User: How does a small helical binder grip a site that mixes exposed strand backbone, greasy side chains and charged loops? The target is a JAB domain-containing protein from Candidatus Kaiserbacteria.

Target: MERIRPGESMPRFDFLNENDVVSFEIVPEALEHLPIISAEDKLSGKERFRILLGSASILDASHAHLKISGVLEMEQGDDYLYGLYTEGIEQVTYDPQKIRSYVQSIQRLPQYRSFNHLGEIHTHPKSLLAYPSQVDLEGFVSQYEHSTAEPHKPYIFGIAGIHKSGEVECNFYRIVRVGKGYGFKLLDGDER

Starting binder: MTSEEVVDALKEAFRNGDREAMKRLVRENRSGLGALYSNDNDEPELKERLREVVQEILEDIRDE

Predicted starting complex, target first:
């Protein structure tokens, strides 16, 4: 398991190939920053948004592992760096290019220098399922296409929903190639 | 099964009214359901209905 080093050729792994295995883990510090769903969110339907940072390791030609090492909240309307996204009723709206630029600026900081942009997570406060809608997939595909659209680079997205028990459940997905378009595939650290 | 094969099997089960076959397909292929959400627009009205039924099935399985 190795990160790509400066000067090395990119390993050949197709993150869009649904037949390959992509496993993941979330480090404890990042787990603490996963979004919650407040009582106010449940009433209003407001969705929360976070950026996922970390690394990808190519274990072999058919298996990659993702390590989620950071979960960042960006303040709404932070014009100093970027006006990156708007959290709203049953919707998160953002500018993919501004998010990319923000991550690049964050990567200059020592604590984030070794992390890559892995993707995003948002909440579904009115849904009992941590599962993407059609609109969610279209947004995630748009972000993927505007950032890099390279099959050897992962892009994942998380959905946090409400379990019947009242607990928050987070599922993670990757974009995969389906015909001439895109779909998604569930990632599970325990399902391999 | 590939995700496209799962979707094809779900379409057939749906056309036959076979809710138990759909439930079995969903239970056995949870990670491969994302093709129902593909943006290729093949049979969009059928896929929309399938997504609704699959959502109900996922909720039922979750509650087991």
């Amino acid at each position: 398991m190795e990160r790509i080093r400066p000067g090395e050729s990119m390993p050949r792994f197709d993150f869009l190939n649904e037949n390959d295995v992509v496993s993941f883990e979330i480090v404890p510090e990042a787990l603490e920053h996963l979004p919650i769903i407040s009582a106010e969110d449940k009433l209003s339907g407001k969705e929360r948004f976070r950026i996922l940072l970390g690394s990808a390791s190519i274990l072999d030609a058919s298996h990659a592992h993702l390590k989620i090492s950071g979960v960042l909240e960006m303040e709404q309307g932070d014009d100093y760096l970027y006006g990156l996204y708007t959290e709203g009723i049953e919707q998160v709206t953002y500018d993919p290019q501004k998010i990319r630029s923000y991550v690049q600026s964050i990567q200059r900081l020592p604590q984030y220098r070794s992390f890559n942009h892995l993707g995003e997570i948002h909440t579904h406060p009115k849904s009992l399922l941590a599962y993407p809608s059609q609109v969610d997939l279209e947004g995630f595909v748009s972000q993927y296409e505007h950032s890099t659209a390279e099959p050897h680079k992962p892009y994942i997205f998380g959905i946090a929903g409400i379990h019947k028990s009242g607990e928050v459940e987070c599922n993670f997905y990757r974009i995969v190639r389906v015909g001439k378009g895109y779909g998604f595939k569930l990632l599970d650290g325990d399902e391999r | 099964m590939t995700s496209e094969e799962v979707v094809d099997a779900l379409k057939e089960a749906f056309r036959n009214g076979d809710r138990e076959a759909m439930k079995r397909l969903v239970r056995e292929n949870r990670s491969g359901l994302g093709a129902l959400y593909s943006n290729d627009n093949d049979e969009p009205e059928l896929k929309e209905r399938l997504r609704e039924v699959v959502q109900e099935i996922l909720e039922d399985i979750r509650d087991e």

Expert: It has to cover nonpolar patches while giving partners to the polar groups it buries. Every structure here, and every gain, loss or lack of change, is calculated rather than measured. Each mutant is compared with the incumbent, the best binder so far.

User: In the binder's first helix, Ser3 hydrogen-bonds to the target's Glu18 through both backbone and side chain. What does Ser3 to Glu do?

Expert: It is predicted to destabilize the complex, and no reliable binding mode emerges. Replacing a hydroxyl with a carboxylate probably costs a hydrogen bond and sets like charges together.

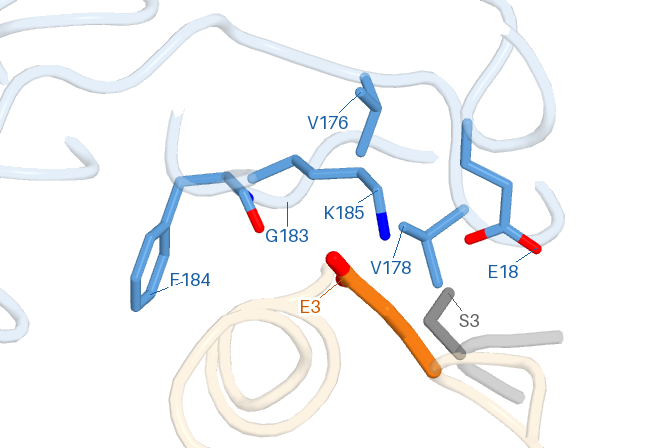
Binder Ser3 to Glu near target Glu18 and Val178, with the old side chain gray, the new one orange and target residues blue. The close-ups each come from a single predicted structure, whose polar contacts are dashed; some don't hold up in repeat predictions, and the text doesn't count them.

User: Ala35, in the binder's long loop, rests against the target's Val178. What about Ala35 to Lys?

Expert: The edit is predicted to destabilize the complex and leaves the binder's placement uncertain. A long, charged side chain may suit that nonpolar contact poorly.

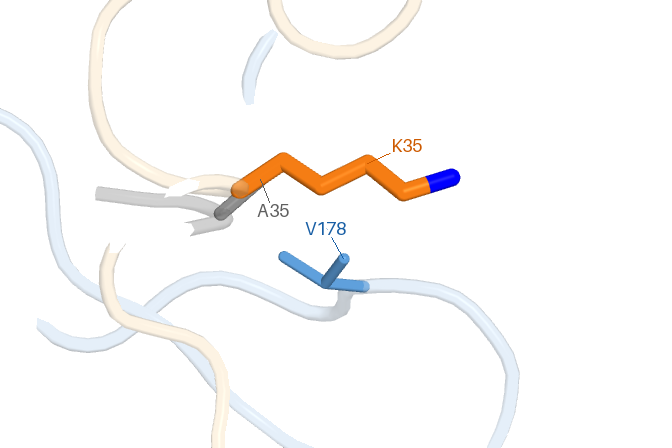
Binder Ala35 to Lys beside target Val178.

User: Next along the loop, Leu36 only grazes the target's Gln134. And Leu36 to Phe?

Expert: Destabilization is predicted, with no dependable docking. So faint a contact does not explain the loss, though the ring might disturb the loop's shape.

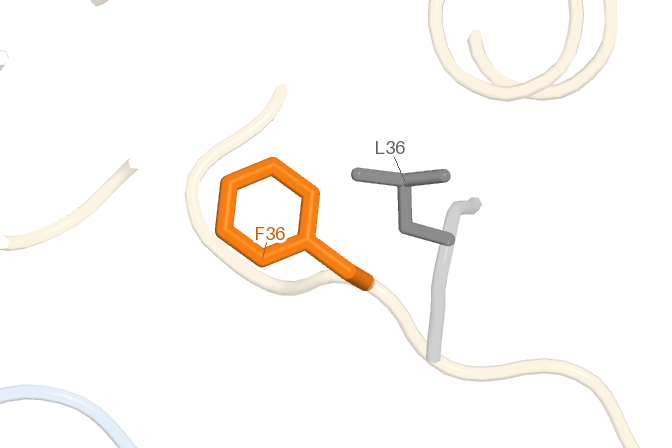
Binder Leu36 to Phe, with no target residue near enough to draw.

User: The loop's Asn39 hydrogen-bonds to the backbone of the target's Tyr182 through its own backbone and side chain. How does Asn39 to Val fare?

Expert: Predicted stability is about unchanged, so the incumbent stays. Valine lacks those bonds but lies against the target's Gly181, which may compensate.

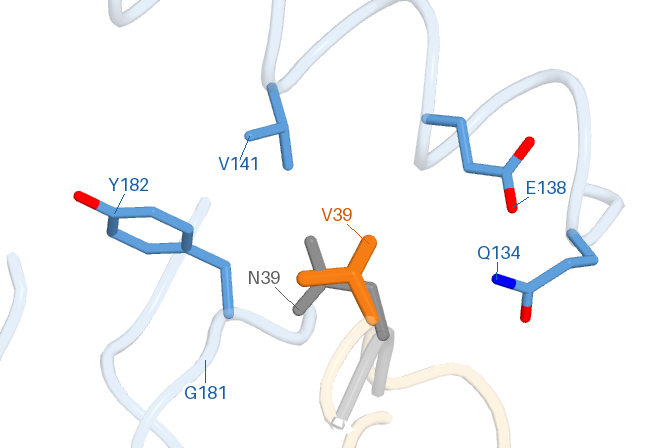
Binder Asn39 to Val near target Val141, Gly181 and Tyr182.

User: Back at Ala35, against the target's Val178, what does Ala35 to Arg do?

Expert: This mutant is predicted to destabilize the complex, and its position on the target is unresolved. As with lysine, bulk or charge could be responsible.

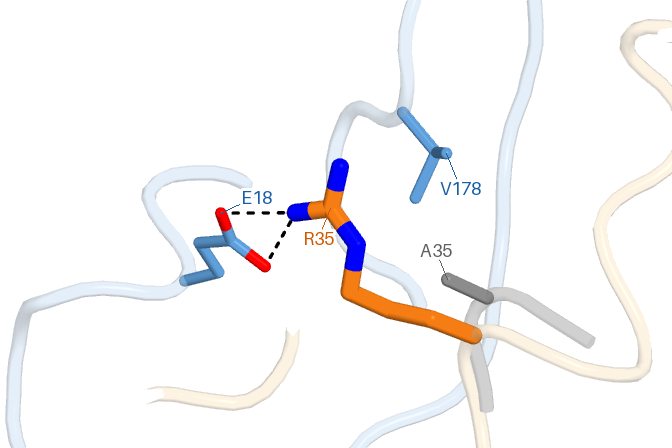
Binder Ala35 to Arg near target Glu18 and Val178.

User: The loop's Ser31 sits against the target's Lys185. In the third helix, Gln55 brushes the target's Leu129, and Leu58 contacts its Leu129 and Tyr131. What about Ser31 to Tyr, Gln55 to Tyr and Leu58 to Phe together?

Expert: The combination is predicted to destabilize the complex, with no trustworthy arrangement of the chains. The added rings may crowd the interface, but no single edit can be blamed.

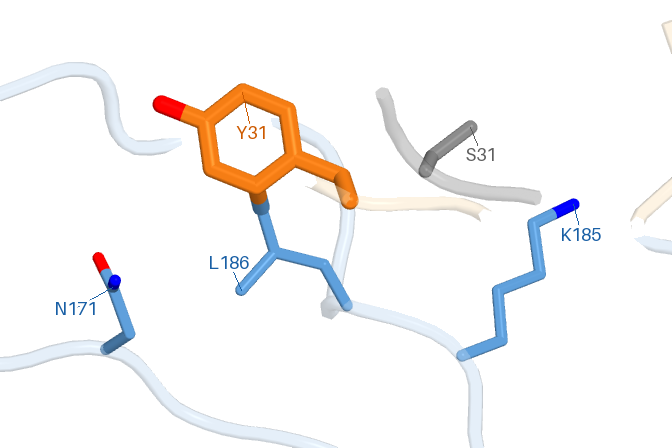
Binder Ser31 to Tyr near target Asn171, Lys185 and Leu186.

User: What if Ser3, the hydrogen-bond partner of the target's Glu18, is edited to Arg?

Expert: That is predicted to destabilize the complex greatly, and the docking becomes uncertain. Since both charges fare poorly here, serine's small size and short-range hydrogen bond probably matter more than charge pairing.

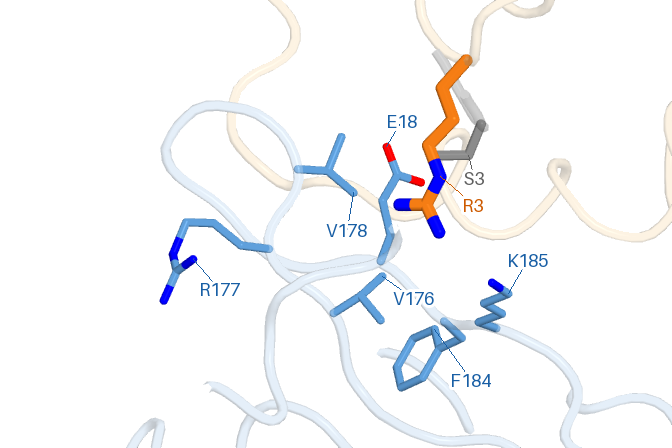
Binder Ser3 to Arg near target Glu18, Val176 and Arg177.

User: Ser38 in the loop leans on the target's Val178. What happens with Ser38 to Ala?

Expert: The prediction is essentially neutral, and the incumbent remains. Alanine keeps the same contact, suggesting that the hydroxyl adds little in this design.

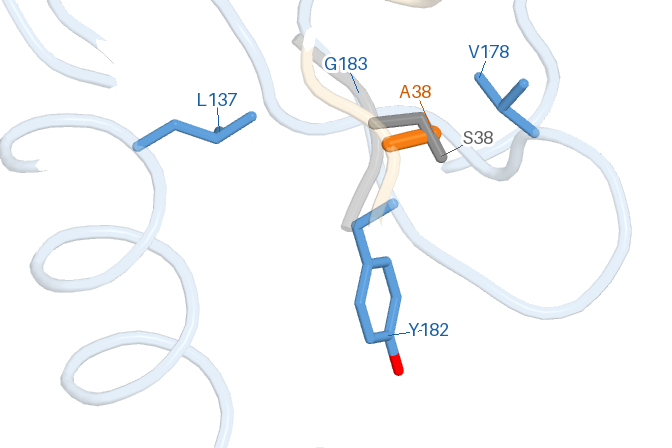
Binder Ser38 to Ala near target Val178, Tyr182 and Gly183.

User: The loop's Leu33 makes only glancing contact with the target's Tyr131. And Leu33 to Lys?

Expert: Lysine is predicted to destabilize the complex, leaving no well-defined fit. The contacts say little about why, but leucine may support the loop through nonpolar packing.

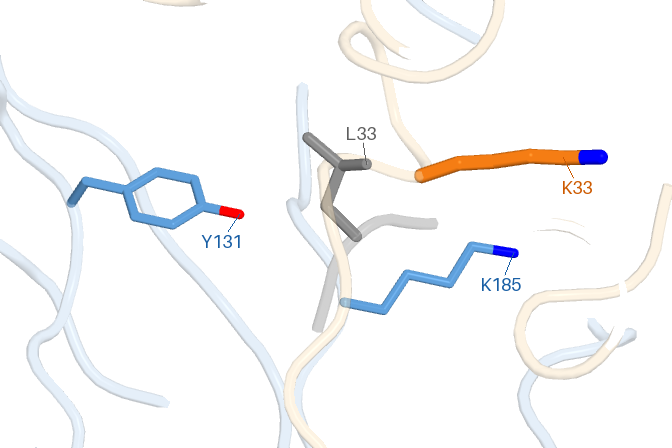
Binder Leu33 to Lys, overlaid on the incumbent's pose, near target Tyr131 and Lys185.

User: Its neighbor Gly34 skims the target's Tyr131, Gly183 and Phe184. What does Gly34 to Ala do?

Expert: It is predicted to stabilize the complex greatly, and this mutant becomes the incumbent. The binder shifts, and Ala34 settles against the target's Lys185. Binder Tyr37 gains a backbone hydrogen bond with the target's Phe184 and contact with its Pro132, while binder Asn39 reaches target Val141. In exchange, Tyr37 leaves target Tyr131 and Ser133, and binder Ala35 loosens from target Val178. The methyl group probably restricts the loop to a shape that pairs well with the target's strand.

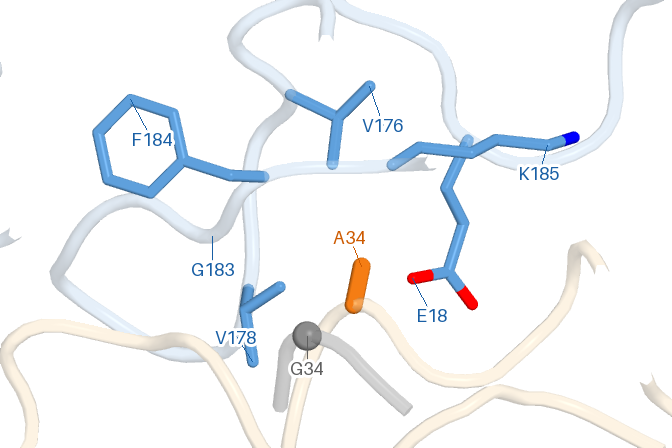
Binder Gly34 to Ala near target Gly183, Phe184 and Lys185.

User: Arg49, in the third helix, has no lasting contact with the target. What about Arg49 to Ala?

Expert: A large destabilization is predicted, with no credible docking. Interface contacts cannot account for it, so the arginine may help hold the binder's own fold.

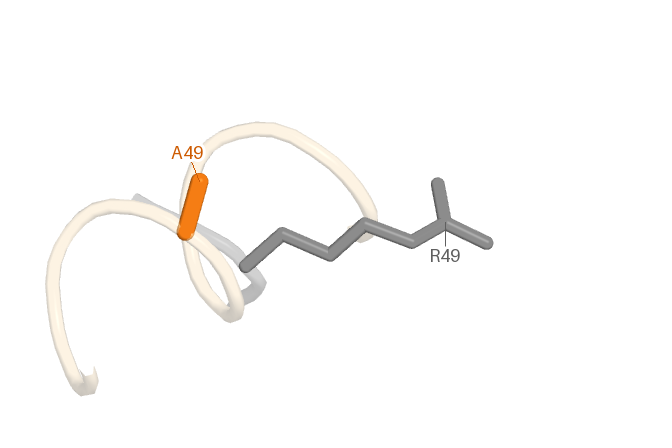
Binder Arg49 to Ala, overlaid on the incumbent's pose, with no target residue near enough to draw.

User: Ser31 now just brushes the target's Lys185 and Leu186. How does Ser31 to Asp fare?

Expert: It is predicted to destabilize the complex. Aspartate keeps the same faint contacts and forms no salt bridge with the lysine. Repulsion from the target's nearby Asp188 is one possible reason.

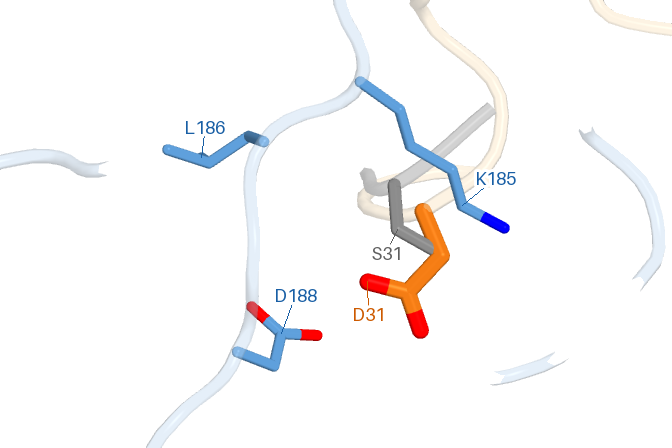
Binder Ser31 to Asp near target Lys185, Leu186 and Asp188.

User: Leu58 lies against the target's Tyr131. What does Leu58 to His do?

Expert: Histidine is predicted to destabilize the complex severely, and the binder finds no settled position. A flat, polar ring probably replaces leucine's nonpolar packing poorly. The earlier mutant containing phenylalanine here fits a preference for leucine's shape, though it carries other edits too.

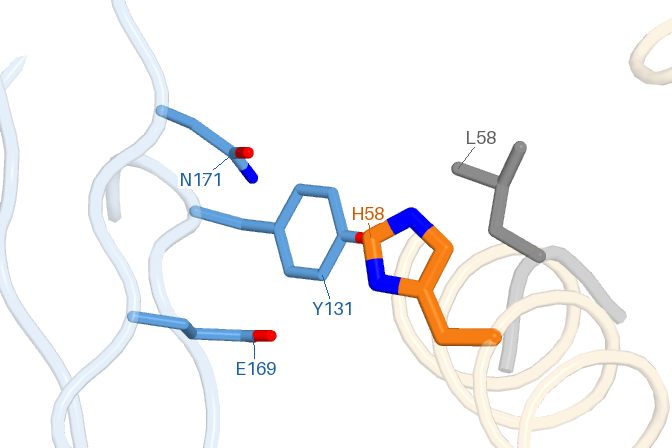
Binder Leu58 to His, overlaid on the incumbent's pose, near target Tyr131, Glu169 and Asn171.

User: Ala35 is now only lightly in touch with the target's Val178. What about Ala35 to Leu?

Expert: The edit is predicted to destabilize the complex sharply, with no convincing bound arrangement. Leucine is uncharged, so size is the likeliest problem it shares with lysine and arginine.

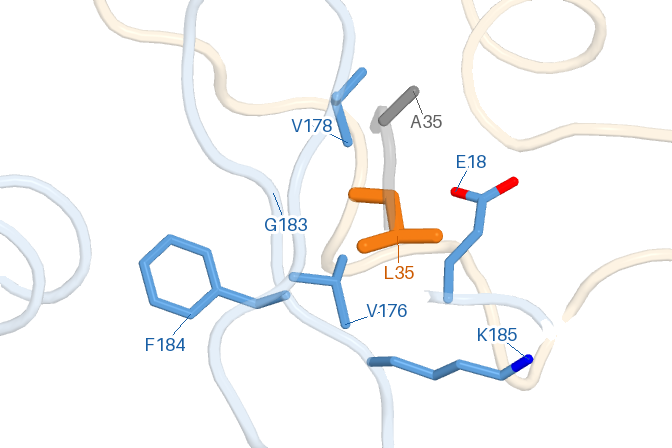
Binder Ala35 to Leu near target Glu18, Val176 and Val178.

User: Lys11 in the first helix and Lys23 and Leu25 in the second all lack persistent target contacts. What about Lys11 to Leu, Lys23 to Arg and Leu25 to Ile together?

Expert: They are predicted to stabilize the complex, and all three pass into the new incumbent. None of the new side chains holds the target steadily. Elsewhere, binder Tyr37 regains the target's Tyr131, binder Glu59 hydrogen-bonds to that tyrosine, and binder Asp60 forms a salt bridge with target Lys164. Adjusted helix packing may be the cause, but the edits' contributions cannot be separated.

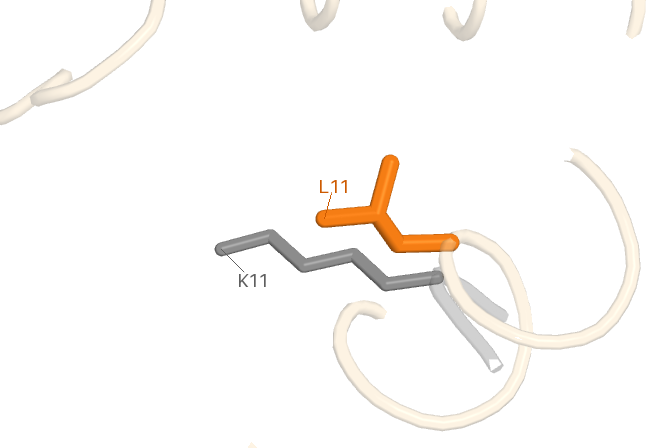
Binder Lys11 to Leu, with no target residue near enough to draw.

User: Gln55 now rests on the target's Tyr131. What does Gln55 to Asn do?

Expert: The shorter amide is predicted to stabilize the complex and is carried forward. Asn55 keeps the tyrosine contact, while binder Glu59 loses a hydrogen bond to the target's His163. The contacts do not explain the gain, although a smaller side chain may fit more easily against the ring.

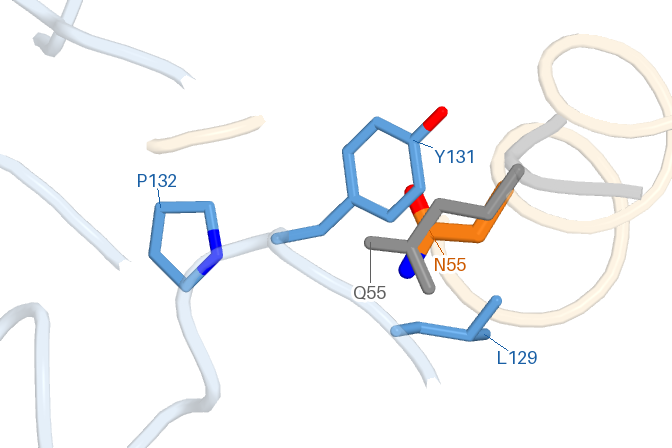
Binder Gln55 to Asn near target Leu129, Tyr131 and Pro132.

User: Which design is best overall?

Expert: The present incumbent, which carries Lys11 to Leu, Lys23 to Arg, Leu25 to Ile, Gly34 to Ala and Gln55 to Asn. Its complex is predicted to be far more stable than the starting one, with a confidently modelled interface.

Final binder: MTSEEVVDALLEAFRNGDREAMRRIVRENRSGLAALYSNDNDEPELKERLREVVNEILEDIRDE

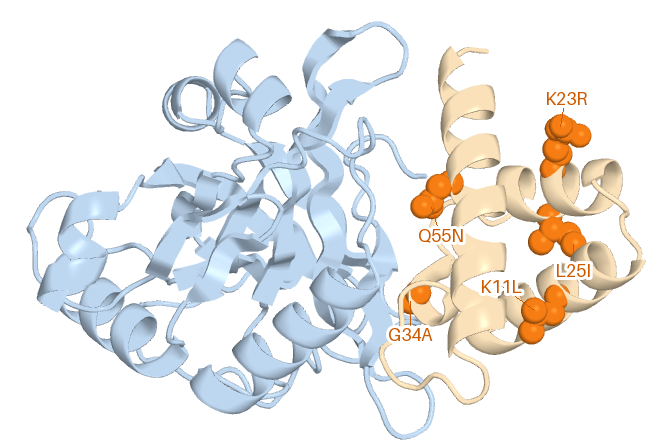
The whole final complex, with the target pale blue, the binder pale orange and side chains that differ from the start as orange spheres.

User: So what does this target want from a binder?

Expert: The predictions favor a loop that pairs with the target's strand backbone, with binder Ala34 and Tyr37 bonding to target Phe184, and binder Ser38 and Asn39 to target Tyr182. Alanine suits positions 34 and 35, while Ala38 and Val39 are each tolerated in the starting design. The target's Tyr131 gathers binder Tyr37, Asn55, Leu58 and Glu59, with a short amide preferred at 55 and leucine at 58. Binder Ser3 supplies a compact partner for target Glu18.

Binder Arg30, Asp60 and Arg62 form salt bridges with target Asp188, Lys164 and Glu169 respectively, though no edit tests them. The predictions also favor keeping the binder's Leu33, Leu36 and Arg49 despite their scant target contact. They argue against long charged side chains at 3, bulk at 35, aspartate at 31 and a polar ring at 58.